A nanobody interface on a Microviridae nonstructural protein

A phenylalanine in one strand of the target, a Microviridae sp. nonstructural protein, met the starting nanobody through both its ring and its backbone. All structures and binding effects described here were computed, and none was measured.

Target sequence: MLVFTVRDAKAEAYMSPFYMKTRGEALRAFMDTVGNPDHLFSKHPEDYSLYALGAFDDSNGTFSLLQEPEFMGSAVDLVKPTA

Starting nanobody: QVQLVESGGGLVQAGGSLRLSCTASGRTSSIKNMAWFRQAPGKEREFLATVFFIDDDTYYMDSVKGRFTISRDKGKNTVYLQMDSLKPEDTAVYYCTAYTGTRPSDAYWGQGTQVTVSS

Predicted structure:
């Protein structure tokens, strides 16, 4: 399992992490959320970005974290630019 | 800093194929992922596909999945977009992007290359 999060640039914080099997699945899930007009991400897409954090091995319960979060894309670039 | 140079655009008949190239130069070791976007006249910019450099995983928008293939040549610092089964609605300026940091503002964009698909 790979581990992902969304960073809120206005809050200067990372949201609760989530798990996907692949980077592509995480990107799809992020883009679906940004495309939902009821979601906070759609209101300020320039503030939200997807990051990969590492992996979680569900066979032994261990994390293997990247040295730093890997930027995967911003909501504003991936779905609809606000400018 | 990174410079991106796109090539391979042109005029093609519907059903045909083109291969776009994007060659990165400068501090290319800092690149984390590269992506392709396009913008048709009077339309919003559209994300198409990305490749992640850490594991070479890819993602495609449903509109191009199965027709377009993103690939990478590590030795040449080049990313390709193979476009098959082209349709007139694929007519657009195609842009390559590269992300080098941990922030959206660390993005680089190429100048764009025109693709025109005639019926």
């Amino acid at each position: 399992m790979l581990v992902f999060t969304v960073r809120d640039a206005k809050a200067e914080a990372y949201m609760s992490p989530f798990y996907m099997k692949t980077r592509g699945e995480a990107l799809r899930a992020f883009m679906d959320t940004v495309g939902n007009p009821d979601h906070l991400f759609s209101k300020h897409p320039e503030d939200y970005s997807l990051y990969a954090l590492g992996a979680f091995d569900d066979s032994n319960g261990t994390f293997s974290l990247l040295q730093e979060p890997e930027f995967m894309g911003s909501a504003v670039d991936l779905v609809k630019p606000t400018a | 800093q990174v410079q991106l140079v796109e090539s391979g655009g042109g005029l093609v008949q519907a059903g045909g194929s083109l291969r776009l190239s994007c060659t990165a130069s400068g501090r290319t070791s800092s690149i984390k992922n590269m992506a392709w976007f396009r913008q048709a006249p009077g339309k919003e910019r559209e994300f198409l596909a990305t490749v992640f450099f850490i594991d070479d995983d890819t993602y495609y928008m449903d509109s191009v999945k199965g027709r377009f293939t993103i690939s990478r040549d590590k030795g040449k610092n080049t990313v390709y977009l193979q476009m098959d089964s082209l349709k007139p609605e694929d007519t657009a300026v195609y842009y390559c992007t590269a992300y080098t940091g941990t922030r959206p503002s660390d993005a680089y964009w190429g100048q764009g290359t025109q693709v025109t698909v005639s019926s």

Residues are numbered sequentially along each chain, without an antibody numbering scheme. The phenylalanine, F71, lay against Y99 and P104 of the binder's CDR3, while its backbone hydrogen-bonded to N33 of CDR1. The binder's CDR2 and neighboring framework covered a target helix carrying R23, G24, L27, R28 and M31. A script edited the binder, and each step was compared with the template, the best design up to that point.

The first step, F52L, Y59F and T102N, greatly reduced predicted binding. Binder F52 had rested on target R23 and M72, Y59 along the helix, and T102 against Y51 and E68. The variant could not be placed reliably, so its new contacts were unknown and no single edit could be blamed.

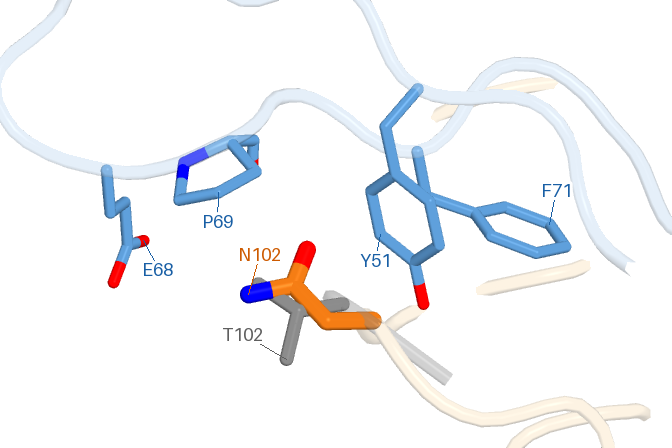
T102N near target Y51, E68, P69 and F71, with the old side chain gray, the new one orange and target residues blue. Dashes in these pictures mark polar contacts in a single prediction; the discussion ignores those that don't recur across predictions.

F52Y, Y59R and T102R, at the same positions, were also expected to hurt severely. No credible binding arrangement emerged. An arginine at binder position 59 would have faced a helix already bearing R23 and R28, so repulsion was one possible cause.

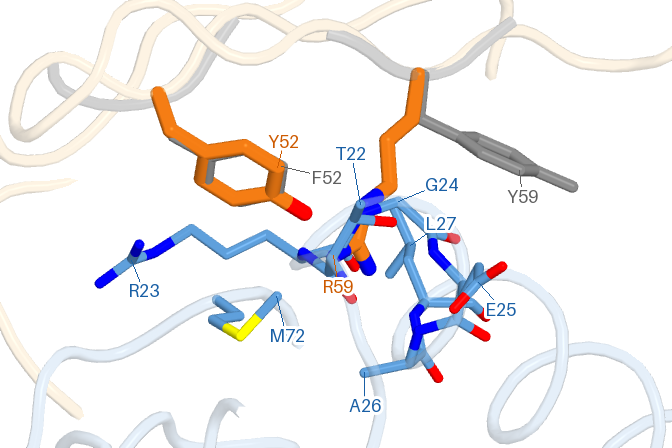
Y59R and F52Y laid onto the earlier pose, near target R23, G24, L27 and M72.

I54R with A107R improved predicted binding and became the template. In CDR2, I54 had touched only target R23, whereas R54 also reached L66 and formed a salt bridge with E70, despite the like charge of R23 nearby. In CDR3, the previously unengaged position 107 gained a salt bridge with target D77, and binder K32 also settled against E70. Pairing with these acids probably accounted for the gain, although the two edits were not separated.

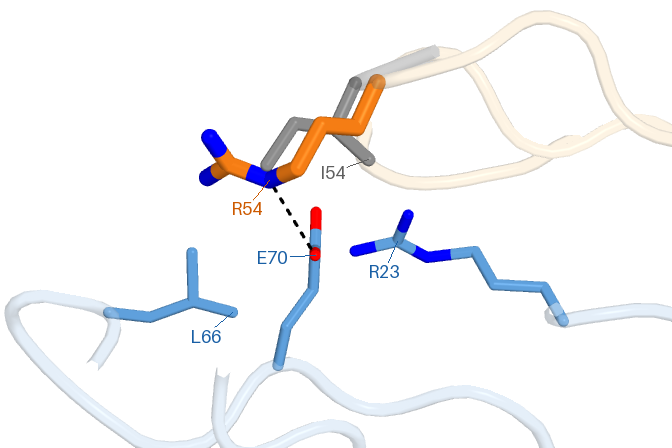
I54R among target R23, L66 and E70.

The CDR3 edits T100V, T102V and R107A underperformed in silico. Position 100 made no lasting contact before or after, and V102 kept the backbone hydrogen bond to target Y51 but left E68. A107 gave up the bridge to D77, a plausible cost, though contacts around target R23 and E70 also shifted.

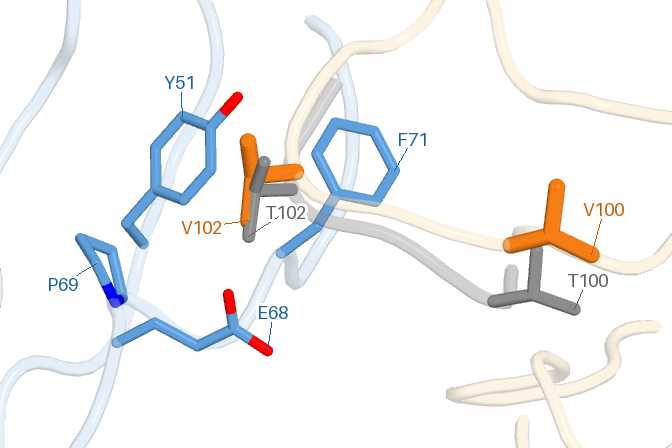
T102V and T100V, shown with target Y51, E68, P69 and F71.

The next step combined R54G, D55R and Y59D in CDR2 and was far inferior by the score, with no dependable complex. It removed the salt bridges to target E70 and R23, put a positive charge where D55 had paired with R23, and shortened the side chain covering the helix. Any of these could have contributed.

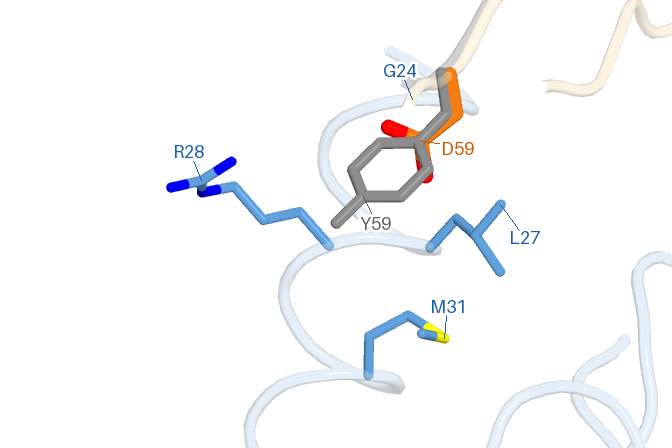
Y59D laid onto the earlier pose, beside target G24, L27, R28 and M31.

F52D with P104Y was predicted to weaken binding sharply. The binder's F52 had by then nestled among target R23, L27 and M72, and P104 lay on F71. The variant's position was uncertain, but a carboxylate in a largely nonpolar recess and the loss of a loop-stiffening proline were both plausible liabilities.

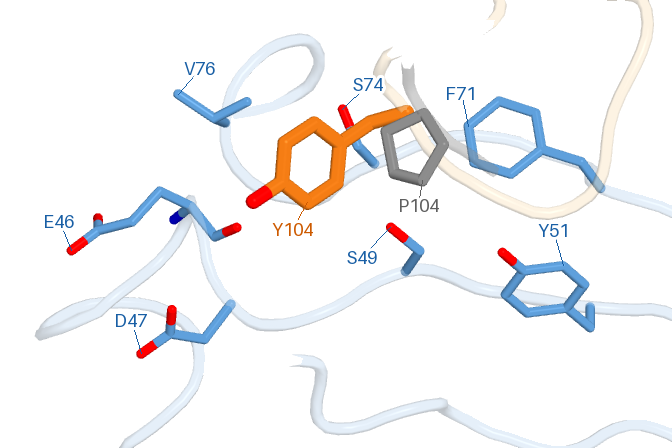
P104Y laid onto the earlier pose, near target Y51, F71, S74 and V76.

With R54Q, Y59R and Y99F, predicted binding again fell steeply and no trustworthy pose remained. The edits removed the charge paired with target E70, brought arginine close to R28, and deleted the hydroxyl bonded to D77. Their separate effects could not be resolved.

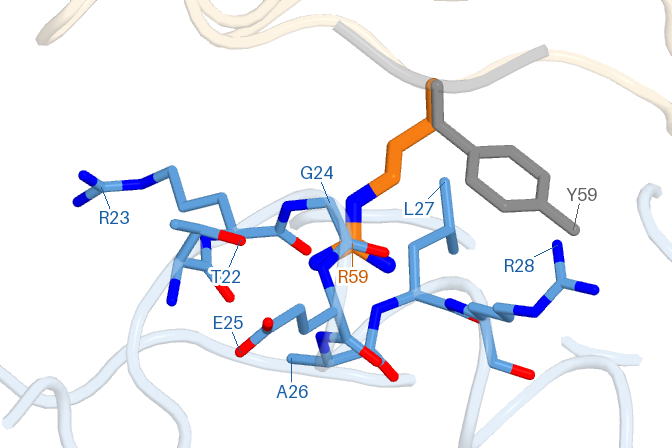
Y59R laid onto the earlier pose, along target R23, G24, L27 and R28.

Y99A, made alone, was expected to hurt greatly. The tyrosine had packed against target F71 and hydrogen-bonded to D77, and with only a methyl group in its place the binder no longer docked convincingly. This large side chain therefore appeared to anchor CDR3.

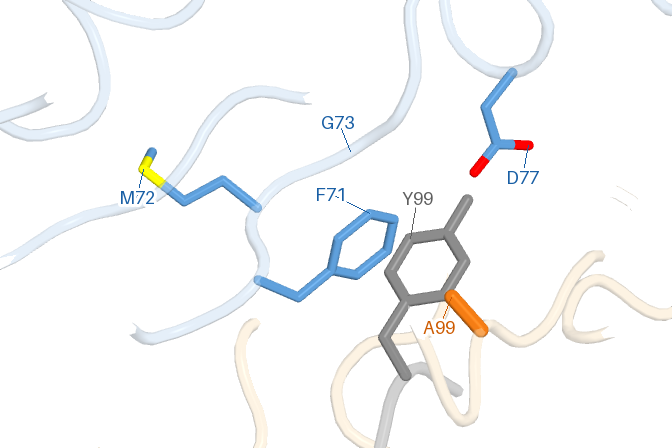
Y99A, shown with target F71, M72, G73 and D77.

N33A, D57S and R107S together underperformed by a wide margin in silico. Binder N33 had bonded to the backbone of target F71, D57 to T22 and the backbone of R23 and G24, and R107 to D77. Without a reliable model of the variant, the loss could not be traced to one site.

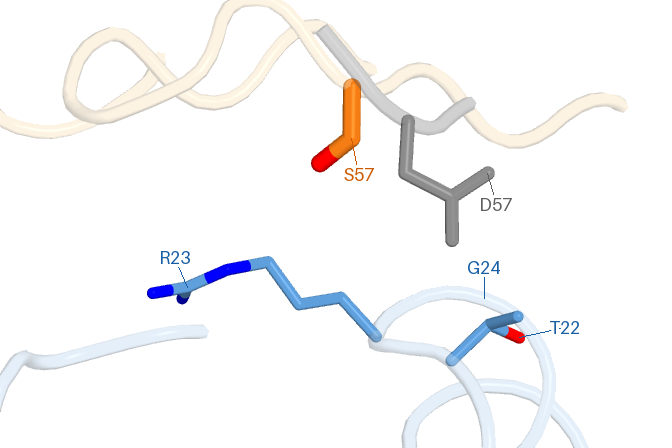
D57S beside target T22, R23 and G24.

Y59D with P104R strongly reduced predicted binding and left the pose undetermined. Aspartate may have been too short to replace tyrosine across the target helix, or arginine may have suited the face of target F71 poorly.

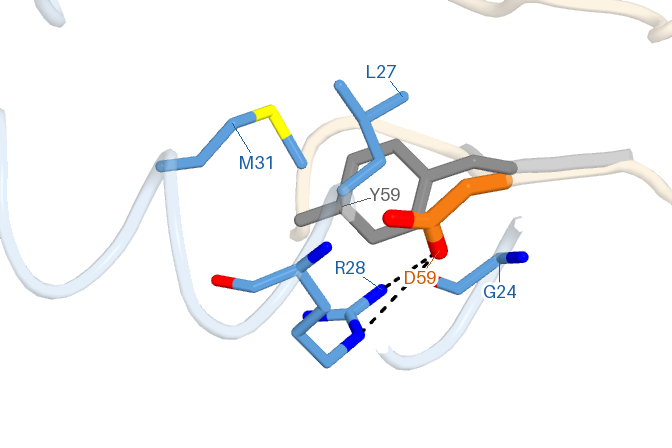
Y59D, shown with target G24, L27, R28 and M31.

The combination F52Y, R54S and G101A proved far inferior by the score and gave no convincing complex. It added a hydroxyl near target L27 and M72, removed the bridge to E70, and enlarged a CDR3 glycine that had only grazed F71. Every variant altering binder F52 had now fared badly, though each carried other edits.

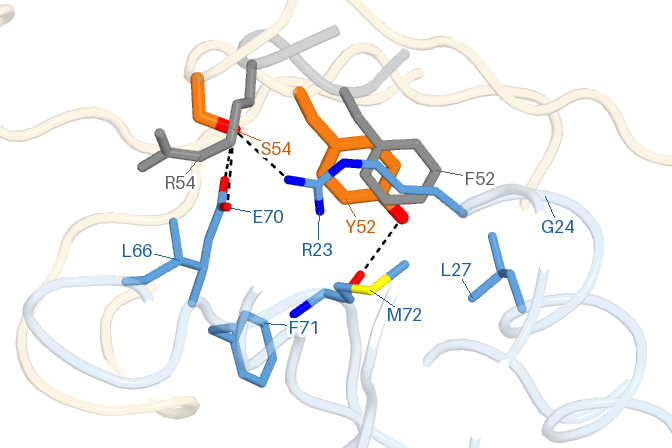
F52Y and R54S, shown with target R23, L27, L66, E70 and M72.

T102S left predicted binding essentially unchanged, and the template stood. Serine lost the contact with target E68 but kept the hydrogen bond to Y51, which came from the binder's backbone and evidently did not need threonine's methyl group.

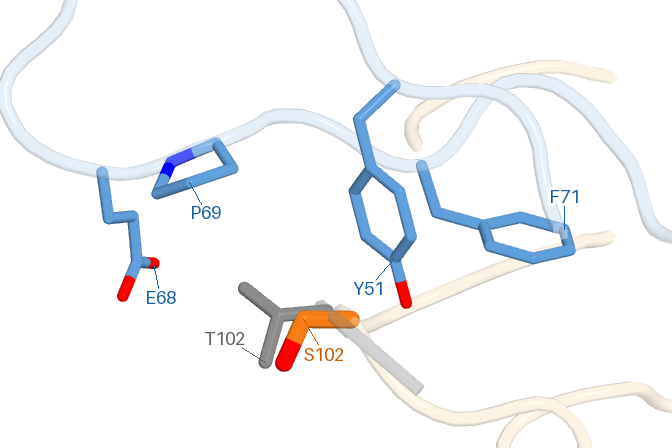
T102S near target Y51, E68, P69 and F71.

Y59M with P104M performed about as well as the template in silico and was not adopted. M59 covered the same helix residues as tyrosine, while M104 moved from target F71 to S74 and V76. Binder E46 and T102 lost their contacts with target P81 and E68, respectively. Neither the ring at 59 nor the proline at 104 seemed indispensable when flexible nonpolar chains replaced them.

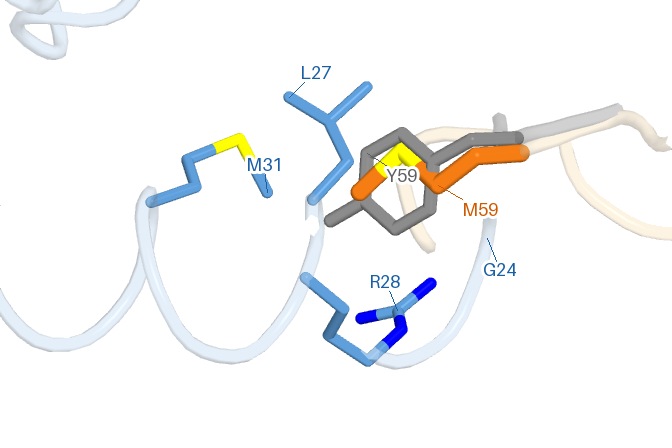
Y59M against target G24, L27, R28 and M31.

Y59E alone was predicted to strengthen binding and was carried forward. Glutamate gave up target G24 but still lay against L27, R28 and M31, and added a salt bridge with R28. The backbone of binder Y60 also bonded to R28, while binder M61 left M31. Glutamate apparently offered both reach and a complementary charge. The shorter aspartate had appeared only alongside other edits, so its poor showing did not establish a length requirement.

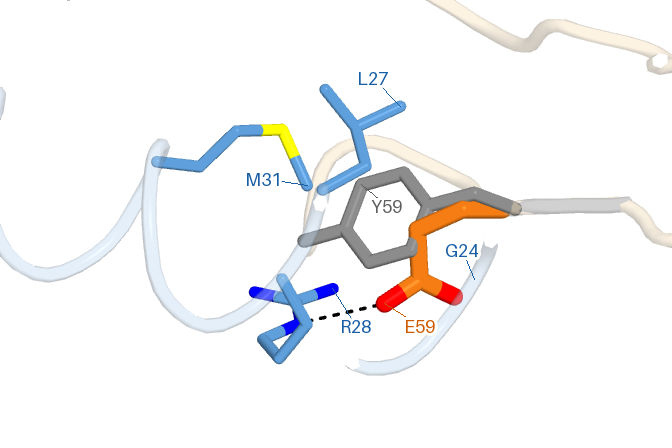
Y59E against target G24, L27, R28 and M31.

D57S made no appreciable difference to predicted binding and was set aside. Of aspartate's hydrogen bonds to target T22, R23 and G24, serine kept only that to the G24 backbone. Binder D55 traded its salt bridge with R23 for a bond to that residue's backbone, and F52 and E59 closed on G24, perhaps compensating. Binder Y99 lost its bond to target D77, suggesting that its packing mattered more than its hydroxyl.

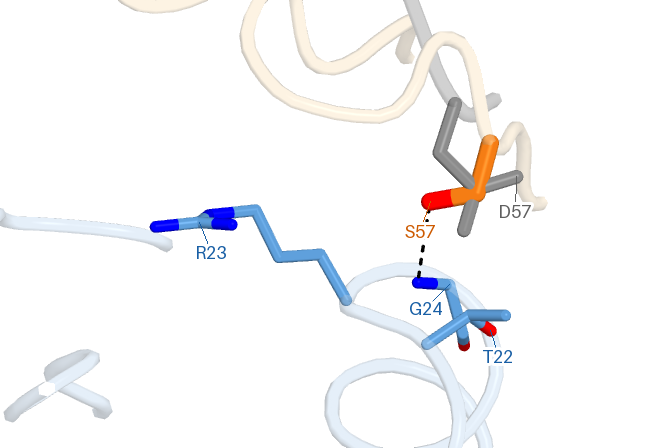
D57S beside target T22, R23 and G24.

D57S, T102S and S105T together were level with the template by the score, so it was retained. The binder's CDR2 rearranged much as before, S102 held both target Y51 and E68, and position 105 stayed clear of the target with either side chain.

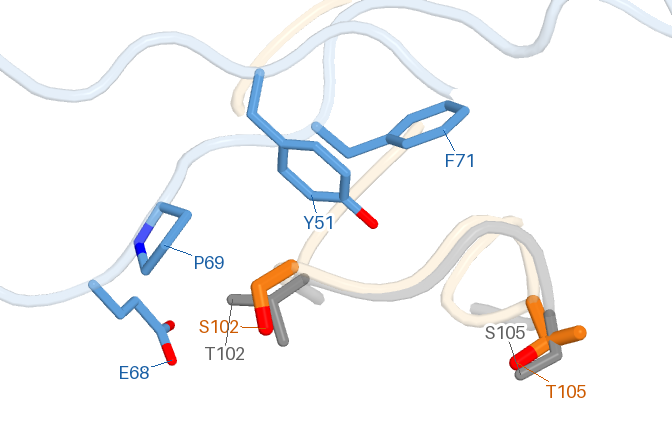
T102S and S105T, shown with target Y51, E68, P69 and F71.

The pair D57S and T102S was likewise expected neither to help nor to hurt, and was not kept. Here S57 bonded to the backbone of both target R23 and G24, and S102 preserved threonine's contacts. Small polar side chains seemed sufficient at both positions.

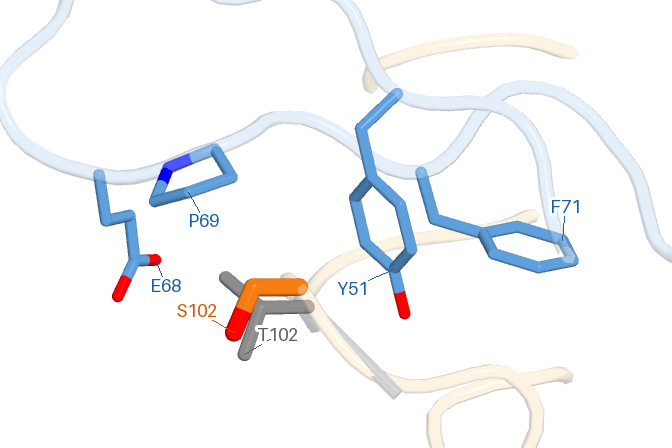
T102S, shown with target Y51, E68, P69 and F71.

R103M, in CDR3, markedly reduced predicted binding. The arginine had only brushed target Y51 and F71, and the methionine lay against R7 instead. Elsewhere, binder K32 switched from target E70 to E68, F47 left M31 and R54 left R23. The local contacts did not explain so large a loss, which may have reflected a shift of the whole interface.

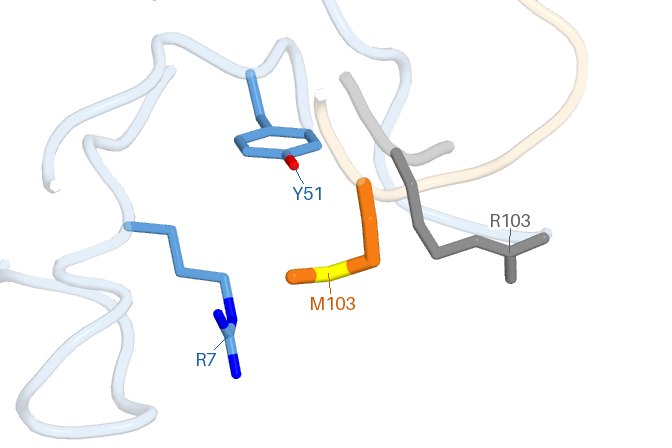
R103M near target R7 and Y51.

N33T, D57S and T102S outperformed the template in silico and replaced it. T33 lost asparagine's bond to the target F71 backbone and made no persistent contact of its own, while S57 bonded to the G24 backbone and S102 held Y51 and E68. Because the two serines alone had been neutral, the comparison pointed to N33T, at least in their company. The contacts did not reveal why, although an effect on CDR1 shape was possible.

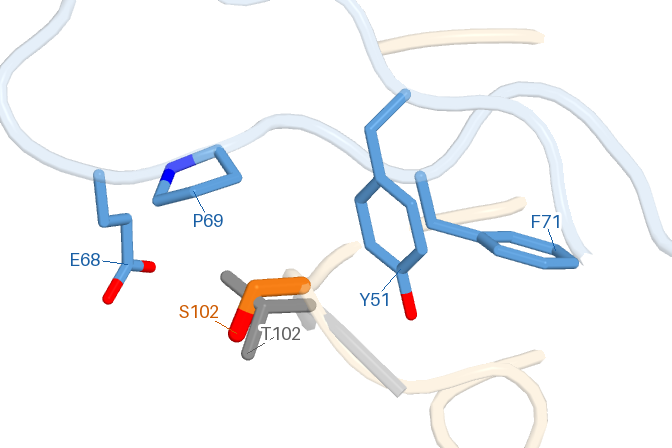
T102S beside target Y51, E68, P69 and F71.

This design was the best overall, carrying N33T, I54R, D57S, Y59E, T102S and A107R. It was far superior to the start by the score, although its modelled interface was only moderately certain.

Final nanobody: QVQLVESGGGLVQAGGSLRLSCTASGRTSSIKTMAWFRQAPGKEREFLATVFFRDDSTEYMDSVKGRFTISRDKGKNTVYLQMDSLKPEDTAVYYCTAYTGSRPSDRYWGQGTQVTVSS

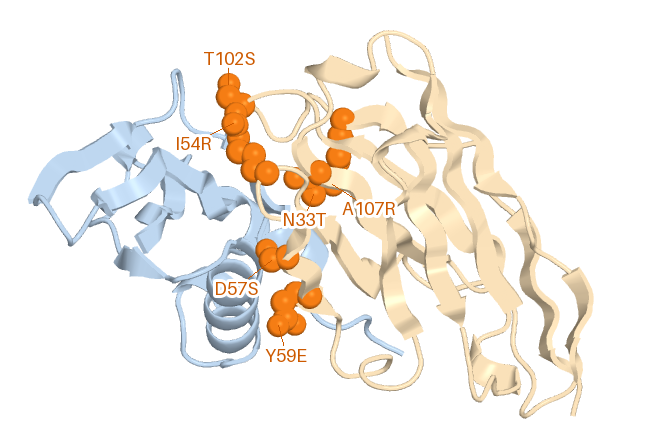
The final complex, with the target pale blue, the binder pale orange and side chains that differ from the start as orange spheres.

The predictions favored a binder that covered the target's nonpolar core and matched the charges around it. The core was carried by binder Y99 on target F71 and M72, and by F52 among R23, G24, L27 and M72, with framework F47 on M31 and L78. A large side chain at 99 had direct support, whereas the case for phenylalanine at 52 rested on combined edits. Around the core, the preferred design placed glutamate at binder position 59 against target R28, and arginines at 54 and 107 against E70 and D77.

The predictions also favored threonine at binder position 33 and keeping arginine at 103, and they tolerated serine at 57 and 102, where hydrogen bonds involved backbone atoms. They argued most clearly against truncating Y99 or replacing R103 with methionine. Less conclusively, they disfavored altering F52, placing a positive charge at 59, or removing the arginines that met the target's acids.